Interviewer: What is the target, and where does the binder sit on it?

Designer: It is the plasmid stabilization system protein ParE from Capnocytophaga. A helical minibinder of 92 residues lies across two of its helices and the neighboring strands. Every structure and binding outcome here is computed rather than measured.

Interviewer: The target sequence is: METEYLVLWTAEAKIQYNDILLFWAENNNSPKYAISLNRQVETILDTLRYFPKIGTIYLEEKNIRRIVILRNFSMYYRIIEAEKEVQIITFVDNRSNPKKLKF

The starting binder is: MSRLELFLGMIRGRDPEVEAYPPPAEVARILEDFIDYVRAFDERYGDDPSPEEYREALRVIREAIRVGNRWYRENREARQAAAREAARRRRQ

The two are predicted to dock like this:
């Protein structure tokens, strides 16, 4: 019988995610892309409740996995088996660095 | 897709932390005022706000997110403890 994992965000990851949603809503003069991203993320979070190991192993020794969303975003998370918990620890736009951000 | 869905997804969240540890009435009222603003904006302007009107709405949304994030950051341990307790109860 599958046990449901509790999915929680770190404060850093939540801030990163909200900043990315706001960036795209502003950059596009429309919330539509941010809404689409949010829908994909919510689907992934629901999936992680029952299938926490679907992400690619990123750092095995720290039990950190990675999921790519809409080809351009990476969600990094840790599985804490003792607590039946998934922690979202980082959320980034893979294209983003200081030189690539558009004004 | 309506801008209201964006704001509800960004501010309210669907995570167990919000369900298990709702904000106190004062913070909830402030957040509800922001939601009411977003609904009125969508009703008034629909698909055709001017760029200036849209940027004004985004400034309000940024403030709403800042208020929510500050409360949740300042109460992170209690919020996470409540979510964990609720999850344990569901498993029993």

Would L6Y/R62M tighten or loosen the grip on the target?

Designer: Loosen it greatly, the prediction says, so the start stays. Binder Leu6 rests against target Ala34 and Ile35, while binder Arg62 touches target Leu22 and forms a salt bridge with Glu26. Methionine cannot keep that charge pair, but the variant has no reliable modeled placement, and neither mutation can be blamed alone.

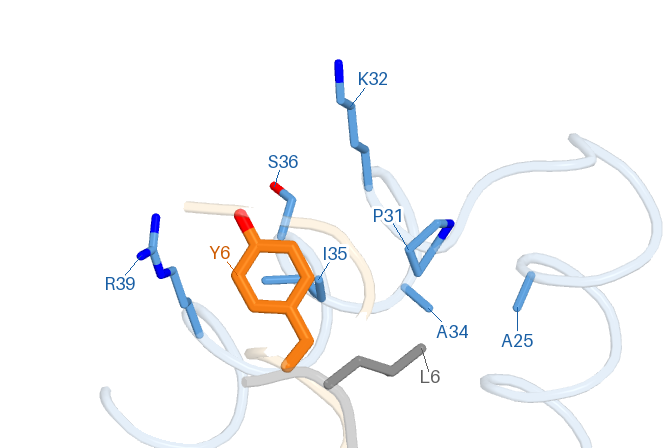
L6Y overlaid on the earlier pose near target Ala34 and Ile35, with the old side chain gray, the new one orange and target residues blue. Only one of the repeated predictions is pictured each time, with dashes for its possible hydrogen bonds; a bond that most other predictions lack is treated as absent in the text.

Interviewer: Before I order L58Y/R84K, does it hurt binding?

Designer: Yes, predicted binding suffers badly. Binder Leu58 lies against target Ala25 and Glu26, and binder Arg84 pairs with target Glu85. Tyrosine may be too bulky or lysine too short, but the variant's position is too uncertain to tell.

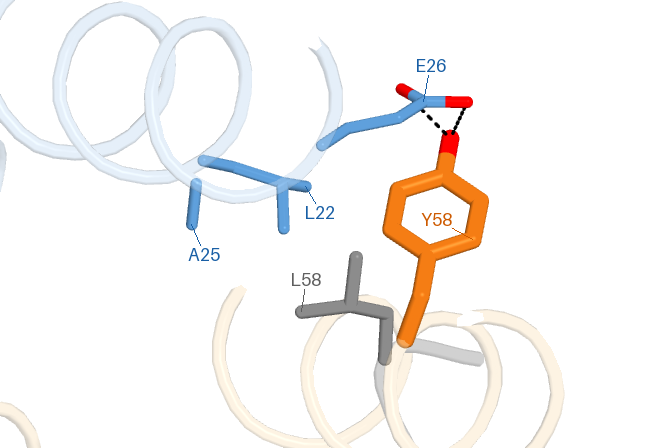
L58Y beside target Leu22, Ala25 and Glu26.

Interviewer: What is your best estimate: does G68F strengthen, weaken or preserve binding?

Designer: Strengthens it greatly, by this estimate, and it carries forward. Gly68, in the binder's fourth helix, has no consistent contact, and phenylalanine only grazes target Lys14 and Asn18. Elsewhere, binder Arg14 gains a salt bridge to target Asp46, and binder Arg84 settles against target Glu85. The ring's own contacts hardly explain the gain; replacing flexible glycine may steady the helix.

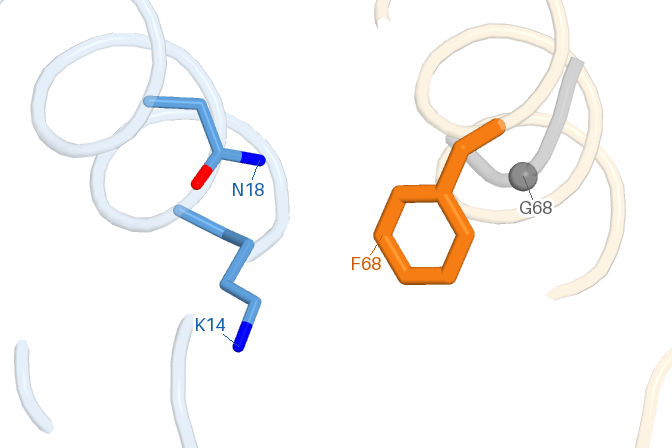
G68F beside target Lys14 and Asn18.

Interviewer: How does Y54D/R84A look on top of that?

Designer: Poor; predicted binding deteriorates sharply. Binder Tyr54 hydrogen-bonds to the target backbone at Ala25 and Ser30 and also touches Asn29 and Pro31. The variant, which cannot be placed reliably, puts a short acid there and removes the charge that pairs with target Glu85. Either change could be responsible.

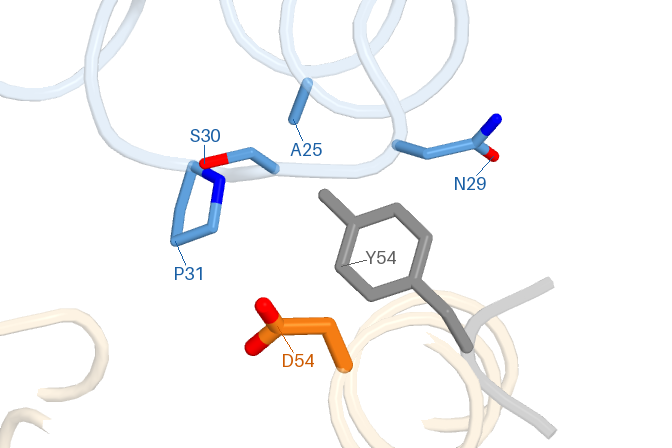
Y54D near target Ala25, Asn29, Ser30 and Pro31.

Interviewer: Say we engineer in F7N/R73E. Gain, loss, or no real change?

Designer: A large predicted loss. Phe7, in the binder's first helix, covers target Leu21, Leu22, Ala25, Pro31 and Ala34, whereas asparagine just brushes Leu21. Binder Arg73 leans on target Ile15, whereas glutamate scarcely reaches Ala11. Both positions give up nonpolar contact, a plausible shared cause.

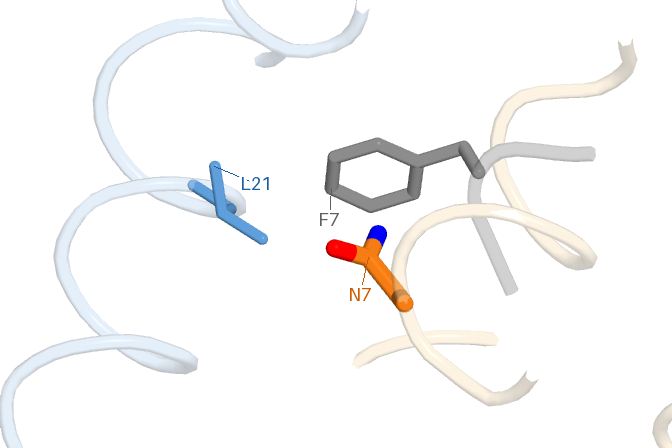
F7N near target Leu21, with the old binder overlaid on the new pose.

Interviewer: Would M10S bind more weakly than the best design so far, or more strongly?

Designer: Probably neither; the predictions are roughly equal, so methionine stays. Binder Met10 touches target Leu21, Ile35 and Asn38, and serine keeps only Asn38. Binder Phe7 picks up target Ile35, which may compensate.

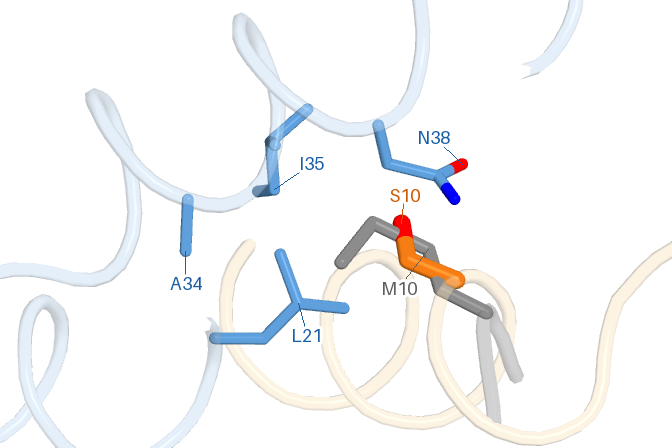
M10S among target Leu21, Ala34, Ile35 and Asn38.

Interviewer: Would I65M tighten or loosen the grip?

Designer: Neither is expected. Binder Ile65 meets target Leu22, and the longer methionine keeps that contact while reaching Asn18. Either hydrophobic side chain seems sufficient, and isoleucine stays.

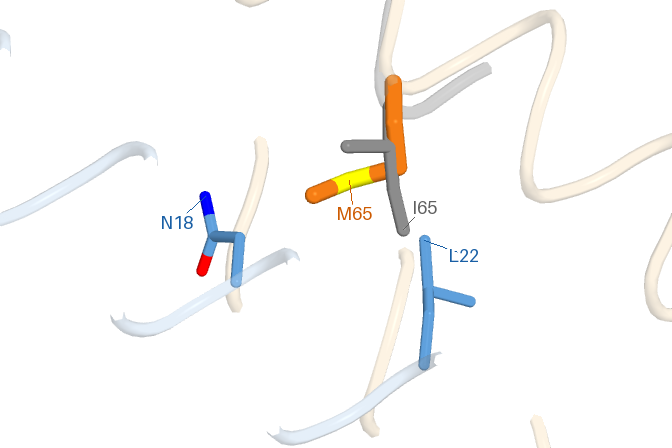
I65M beside target Asn18 and Leu22.

Interviewer: Before D15N/E17F goes on the order sheet, does it hurt binding?

Designer: Yes, heavily, in the model. Asp15, in a binder loop, forms a salt bridge with target Lys14, which asparagine only skims. Binder Glu17 touches target Leu8 and hydrogen-bonds to the Trp9 backbone; phenylalanine touches both but loses the bond. Added packing apparently cannot replace these polar links, though their separate worth is unknown.

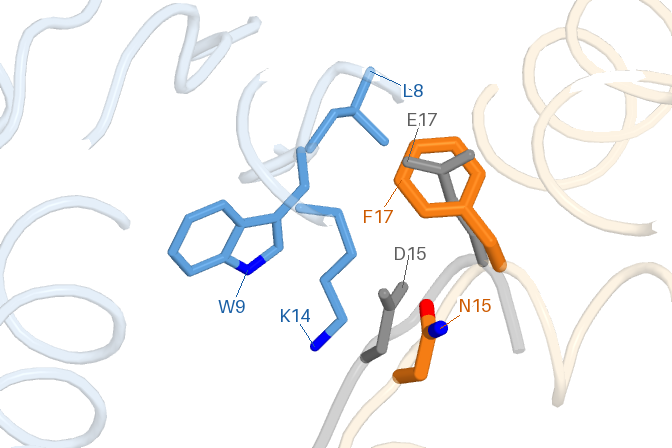
D15N/E17F with target Leu8, Trp9 and Lys14.

Interviewer: Would you estimate that L6R/R91S strengthens, weakens or preserves binding?

Designer: Preserves it, by this estimate, so neither is kept. Arginine at binder position 6 still touches target Ile35, perhaps through its hydrocarbon stem, despite approaching the positive target Arg39. Serine drops binder Arg91's hydrogen bond to the target Glu4 backbone, suggesting that bond is dispensable.

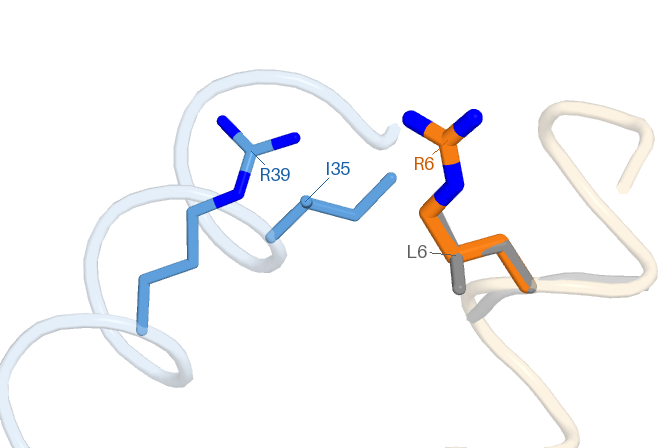
L6R beside target Ile35 and Arg39.

Interviewer: How does F7H look for binding?

Designer: Poor, with a steep predicted decline. Histidine holds none of binder Phe7's contacts with the hydrophobic patch around target Leu21 and Leu22, and binder Tyr54 loses its hydrogen bonds to the target backbone. I infer that a polar side chain here unsettles this end of the interface, which also fits the asparagine variant.

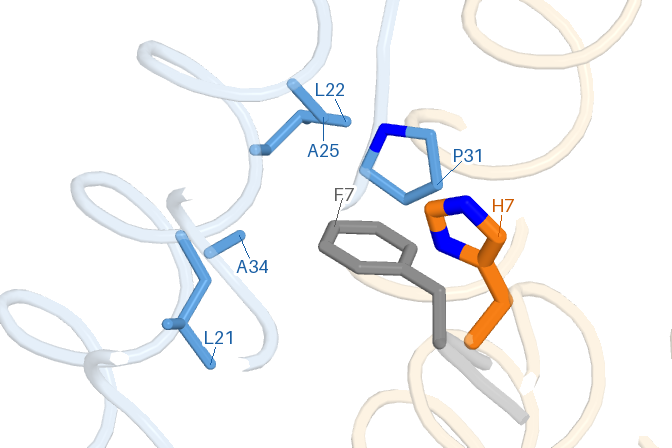
F7H with target Leu21, Leu22, Ala25, Pro31 and Ala34.

Interviewer: Suppose we introduce R76E. Gain, loss, or no real change?

Designer: A predicted gain, and it joins G68F. Arg76, in the binder's fourth helix, has no lasting contact. Glutamate nestles against target Thr10 and Ala11 and hydrogen-bonds to the Ala11 backbone. A target helix begins there, so exposed backbone amides probably welcome an acid. Binder Gln80 also gains a hydrogen bond to the target Trp9 backbone, although binder Arg14's salt bridge drops out in this comparison.

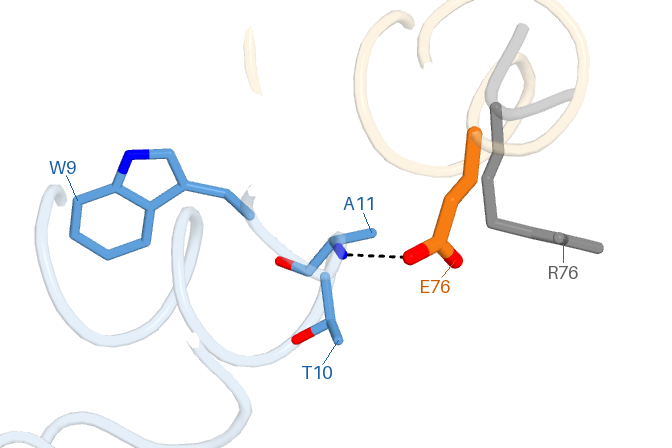
R76E beside target Trp9, Thr10 and Ala11.

Interviewer: Would R3L/F7L bind more weakly or more strongly than that design?

Designer: More strongly, the model suggests, and both carry forward. Binder Arg3 only grazes target Pro31 and Ile35, while leucine sits against Pro31. Binder Leu7 gives up phenylalanine's contacts with target Leu22 and Ala25, but binder Met10 now reaches Leu22, and binder Glu5 gains target Ile35 and a salt bridge to Arg39. The first helix may reseat while position 7 stays nonpolar; neither mutation earns the credit alone.

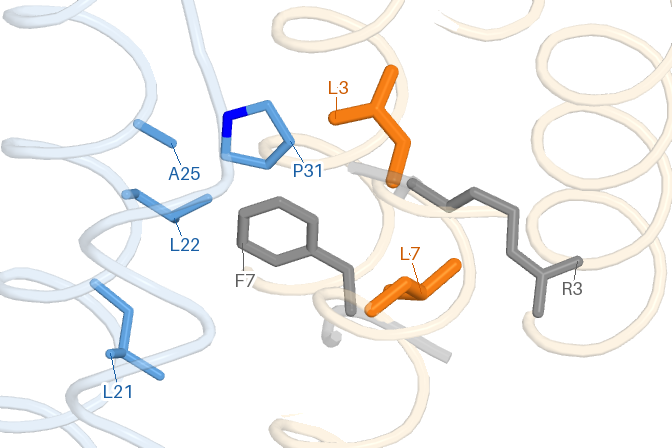
R3L/F7L with target Leu21, Leu22, Ala25 and Pro31.

Interviewer: Does R14H tighten the grip or loosen it?

Designer: Likely neither, as modeled. In the best design so far, binder loop residue Arg14 again pairs with target Asp46. Histidine touches target Glu42 instead, so the salt bridge appears optional. Arginine stays.

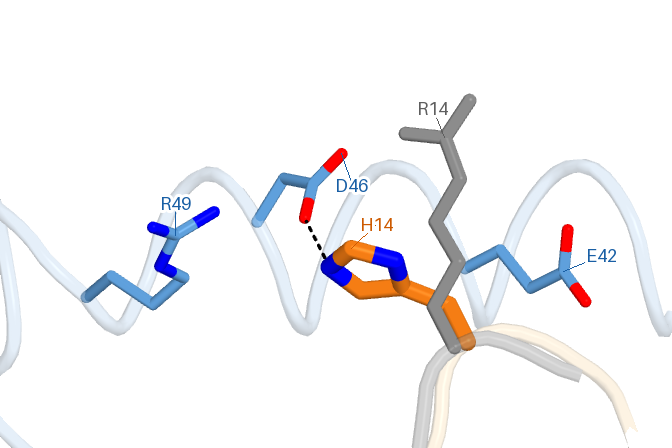
R14H near target Glu42, Asp46 and Arg49.

Interviewer: If I order A87F, does binding suffer?

Designer: No, it is predicted to be essentially neutral. Binder Ala87, late in the fourth helix, touches target Leu6, and phenylalanine extends to target Glu4 and Tyr5 as well. Covering more of this edge brings no evident benefit, so alanine stays.

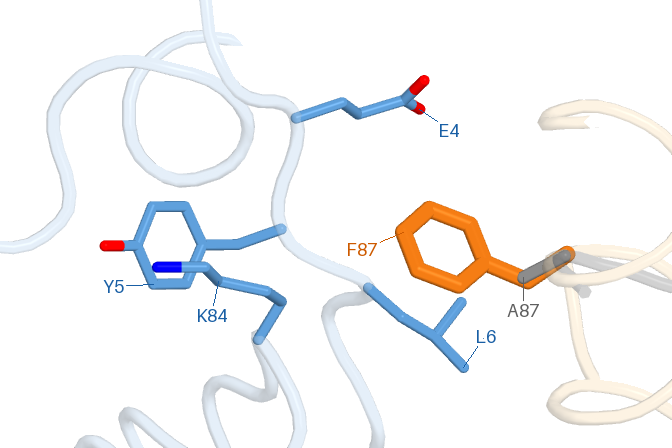
A87F near target Glu4, Tyr5, Leu6 and Lys84.

Interviewer: Your best estimate for E5K: strengthened, weakened or preserved?

Designer: Preserved, by this estimate, and glutamate stays. Lysine keeps binder Glu5's contact with target Ile35 but turns the salt bridge with target Arg39 into a meeting of like charges. The contacts don't explain that tolerance, though water may screen the charges.

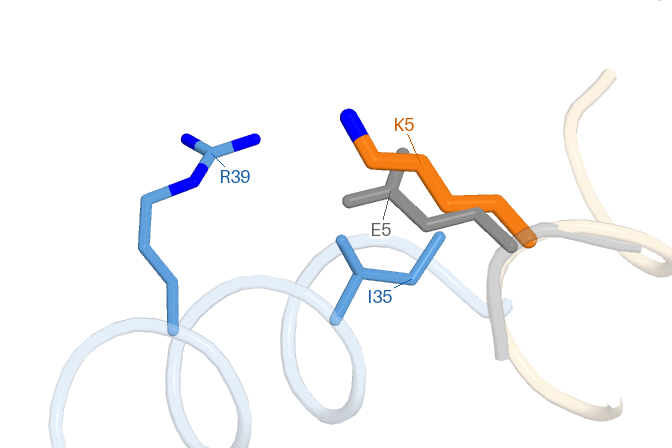
E5K beside target Ile35 and Arg39.

Interviewer: How does M10L/A87R look?

Designer: Unremarkable, with predicted binding unchanged and neither mutation kept. Leucine reproduces binder Met10's contacts with target Asn18, Leu21 and Leu22. Arginine at binder position 87 retains target Leu6 and adds hydrogen bonds to the backbone of Glu83 and Lys84, perhaps too exposed to contribute much.

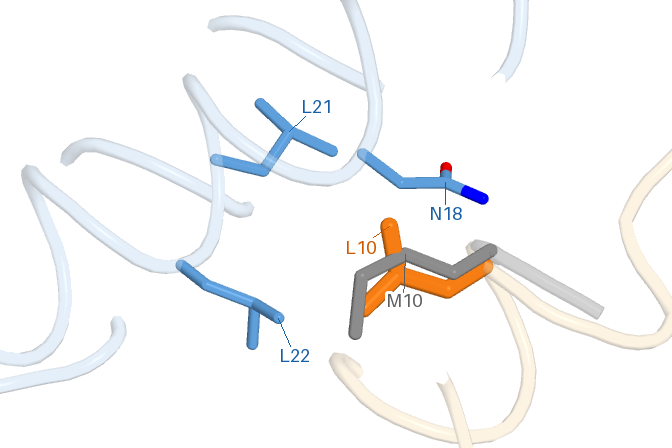
M10L with target Asn18, Leu21 and Leu22.

Interviewer: Say we build in S2T/Y54H. Gain, loss, or no real change?

Designer: No real change is predicted, so neither carries forward. At binder position 2, serine and threonine both just brush target Pro31 and Ile35. Histidine covers less of the target than binder Tyr54 does but keeps the hydrogen bonds to the backbone of Ala25 and Ser30.

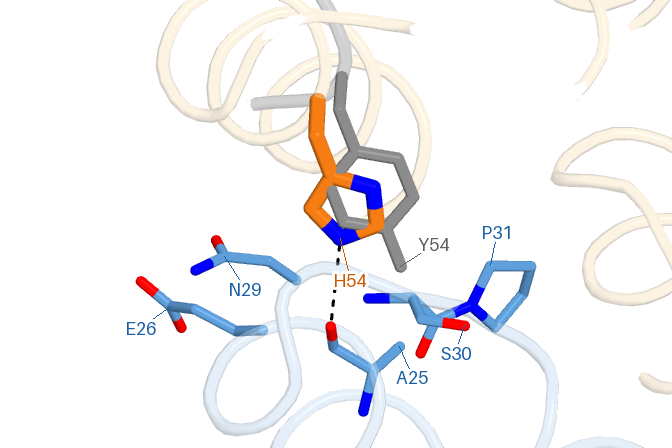
Y54H near target Ala25, Glu26, Asn29, Ser30 and Pro31.

Interviewer: Would Y54L be weaker or stronger than the best design so far?

Designer: Roughly equal in computed binding, so tyrosine stays. Leucine loses those hydrogen bonds and touches only target Asn29, while the backbone of binder Pro51 gains a hydrogen bond to that residue. Tyrosine's bonds therefore look replaceable. The earlier Y54D/R84A loss may instead reflect the added negative charge or the removal of binder Arg84.

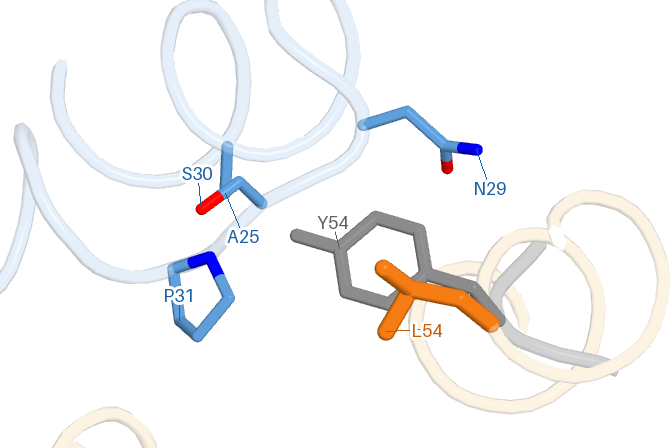
Y54L near target Ala25, Asn29, Ser30 and Pro31.

Interviewer: Would G9H/N69W tighten or loosen the hold?

Designer: Loosen it severely, by prediction. Binder Gly9 scarcely meets target Asn38 and Glu42, and histidine adds a hydrogen bond to Asn38. Binder Asn69 touches target Ile15 and hydrogen-bonds to Asn18; tryptophan spreads over Lys14, Ile15 and Asn18 without that bond. Binder Ile65 also loses target Leu22, and binder Tyr72 and Arg79 lose their links to target Trp9. Added bulk may pry the fourth helix away, but the two mutations cannot be separated.

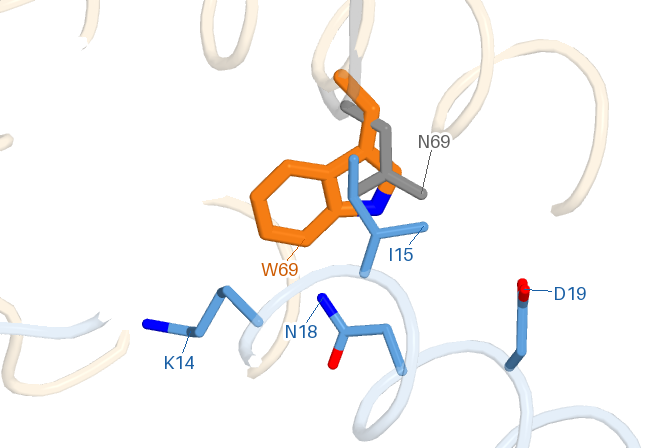
N69W among target Lys14, Ile15, Asn18 and Asp19.

Interviewer: Which design comes out best overall?

Designer: The one carrying R3L/F7L/G68F/R76E. It is predicted to bind far better than the start, with a confidently modeled interface. Its sequence is: MSLLELLLGMIRGRDPEVEAYPPPAEVARILEDFIDYVRAFDERYGDDPSPEEYREALRVIREAIRVFNRWYRENEEARQAAAREAARRRRQ

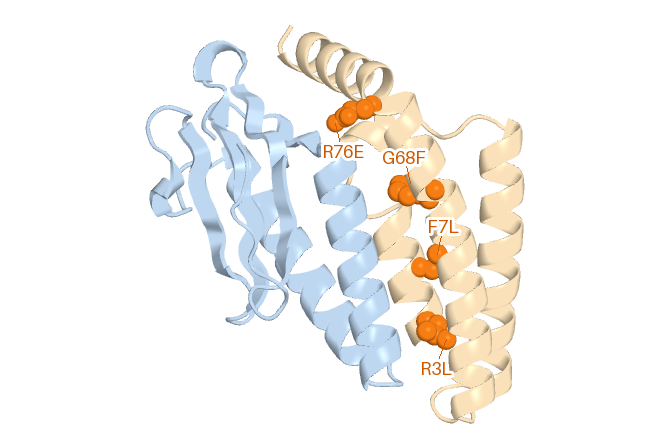
The whole final complex, with the target pale blue, the binder pale orange and side chains that differ from the start as orange spheres.

Interviewer: So what does this target want from a binder?

Designer: The predictions favor a long helix running along the target's first helix and onto its strands. The clearest preferences are phenylalanine over glycine at binder position 68 and glutamate at 76, facing the target Ala11 backbone. Near target Leu21, Leu22 and Pro31, they favor nonpolar residues, with leucines at binder positions 3 and 7 working as a pair.

They also favor retaining the binder's acidic Asp15 and Glu17, hydrophobic Leu58, compact polar Asn69, and Arg62, Arg73 and Arg84, although that evidence comes only from double mutations. Binder positions 5, 10, 14, 54, 65 and 87 accept some substitutions without improving. The predictions argue against a polar residue at 7, added bulk at 9 and 69 together, and assuming that more contact means tighter binding.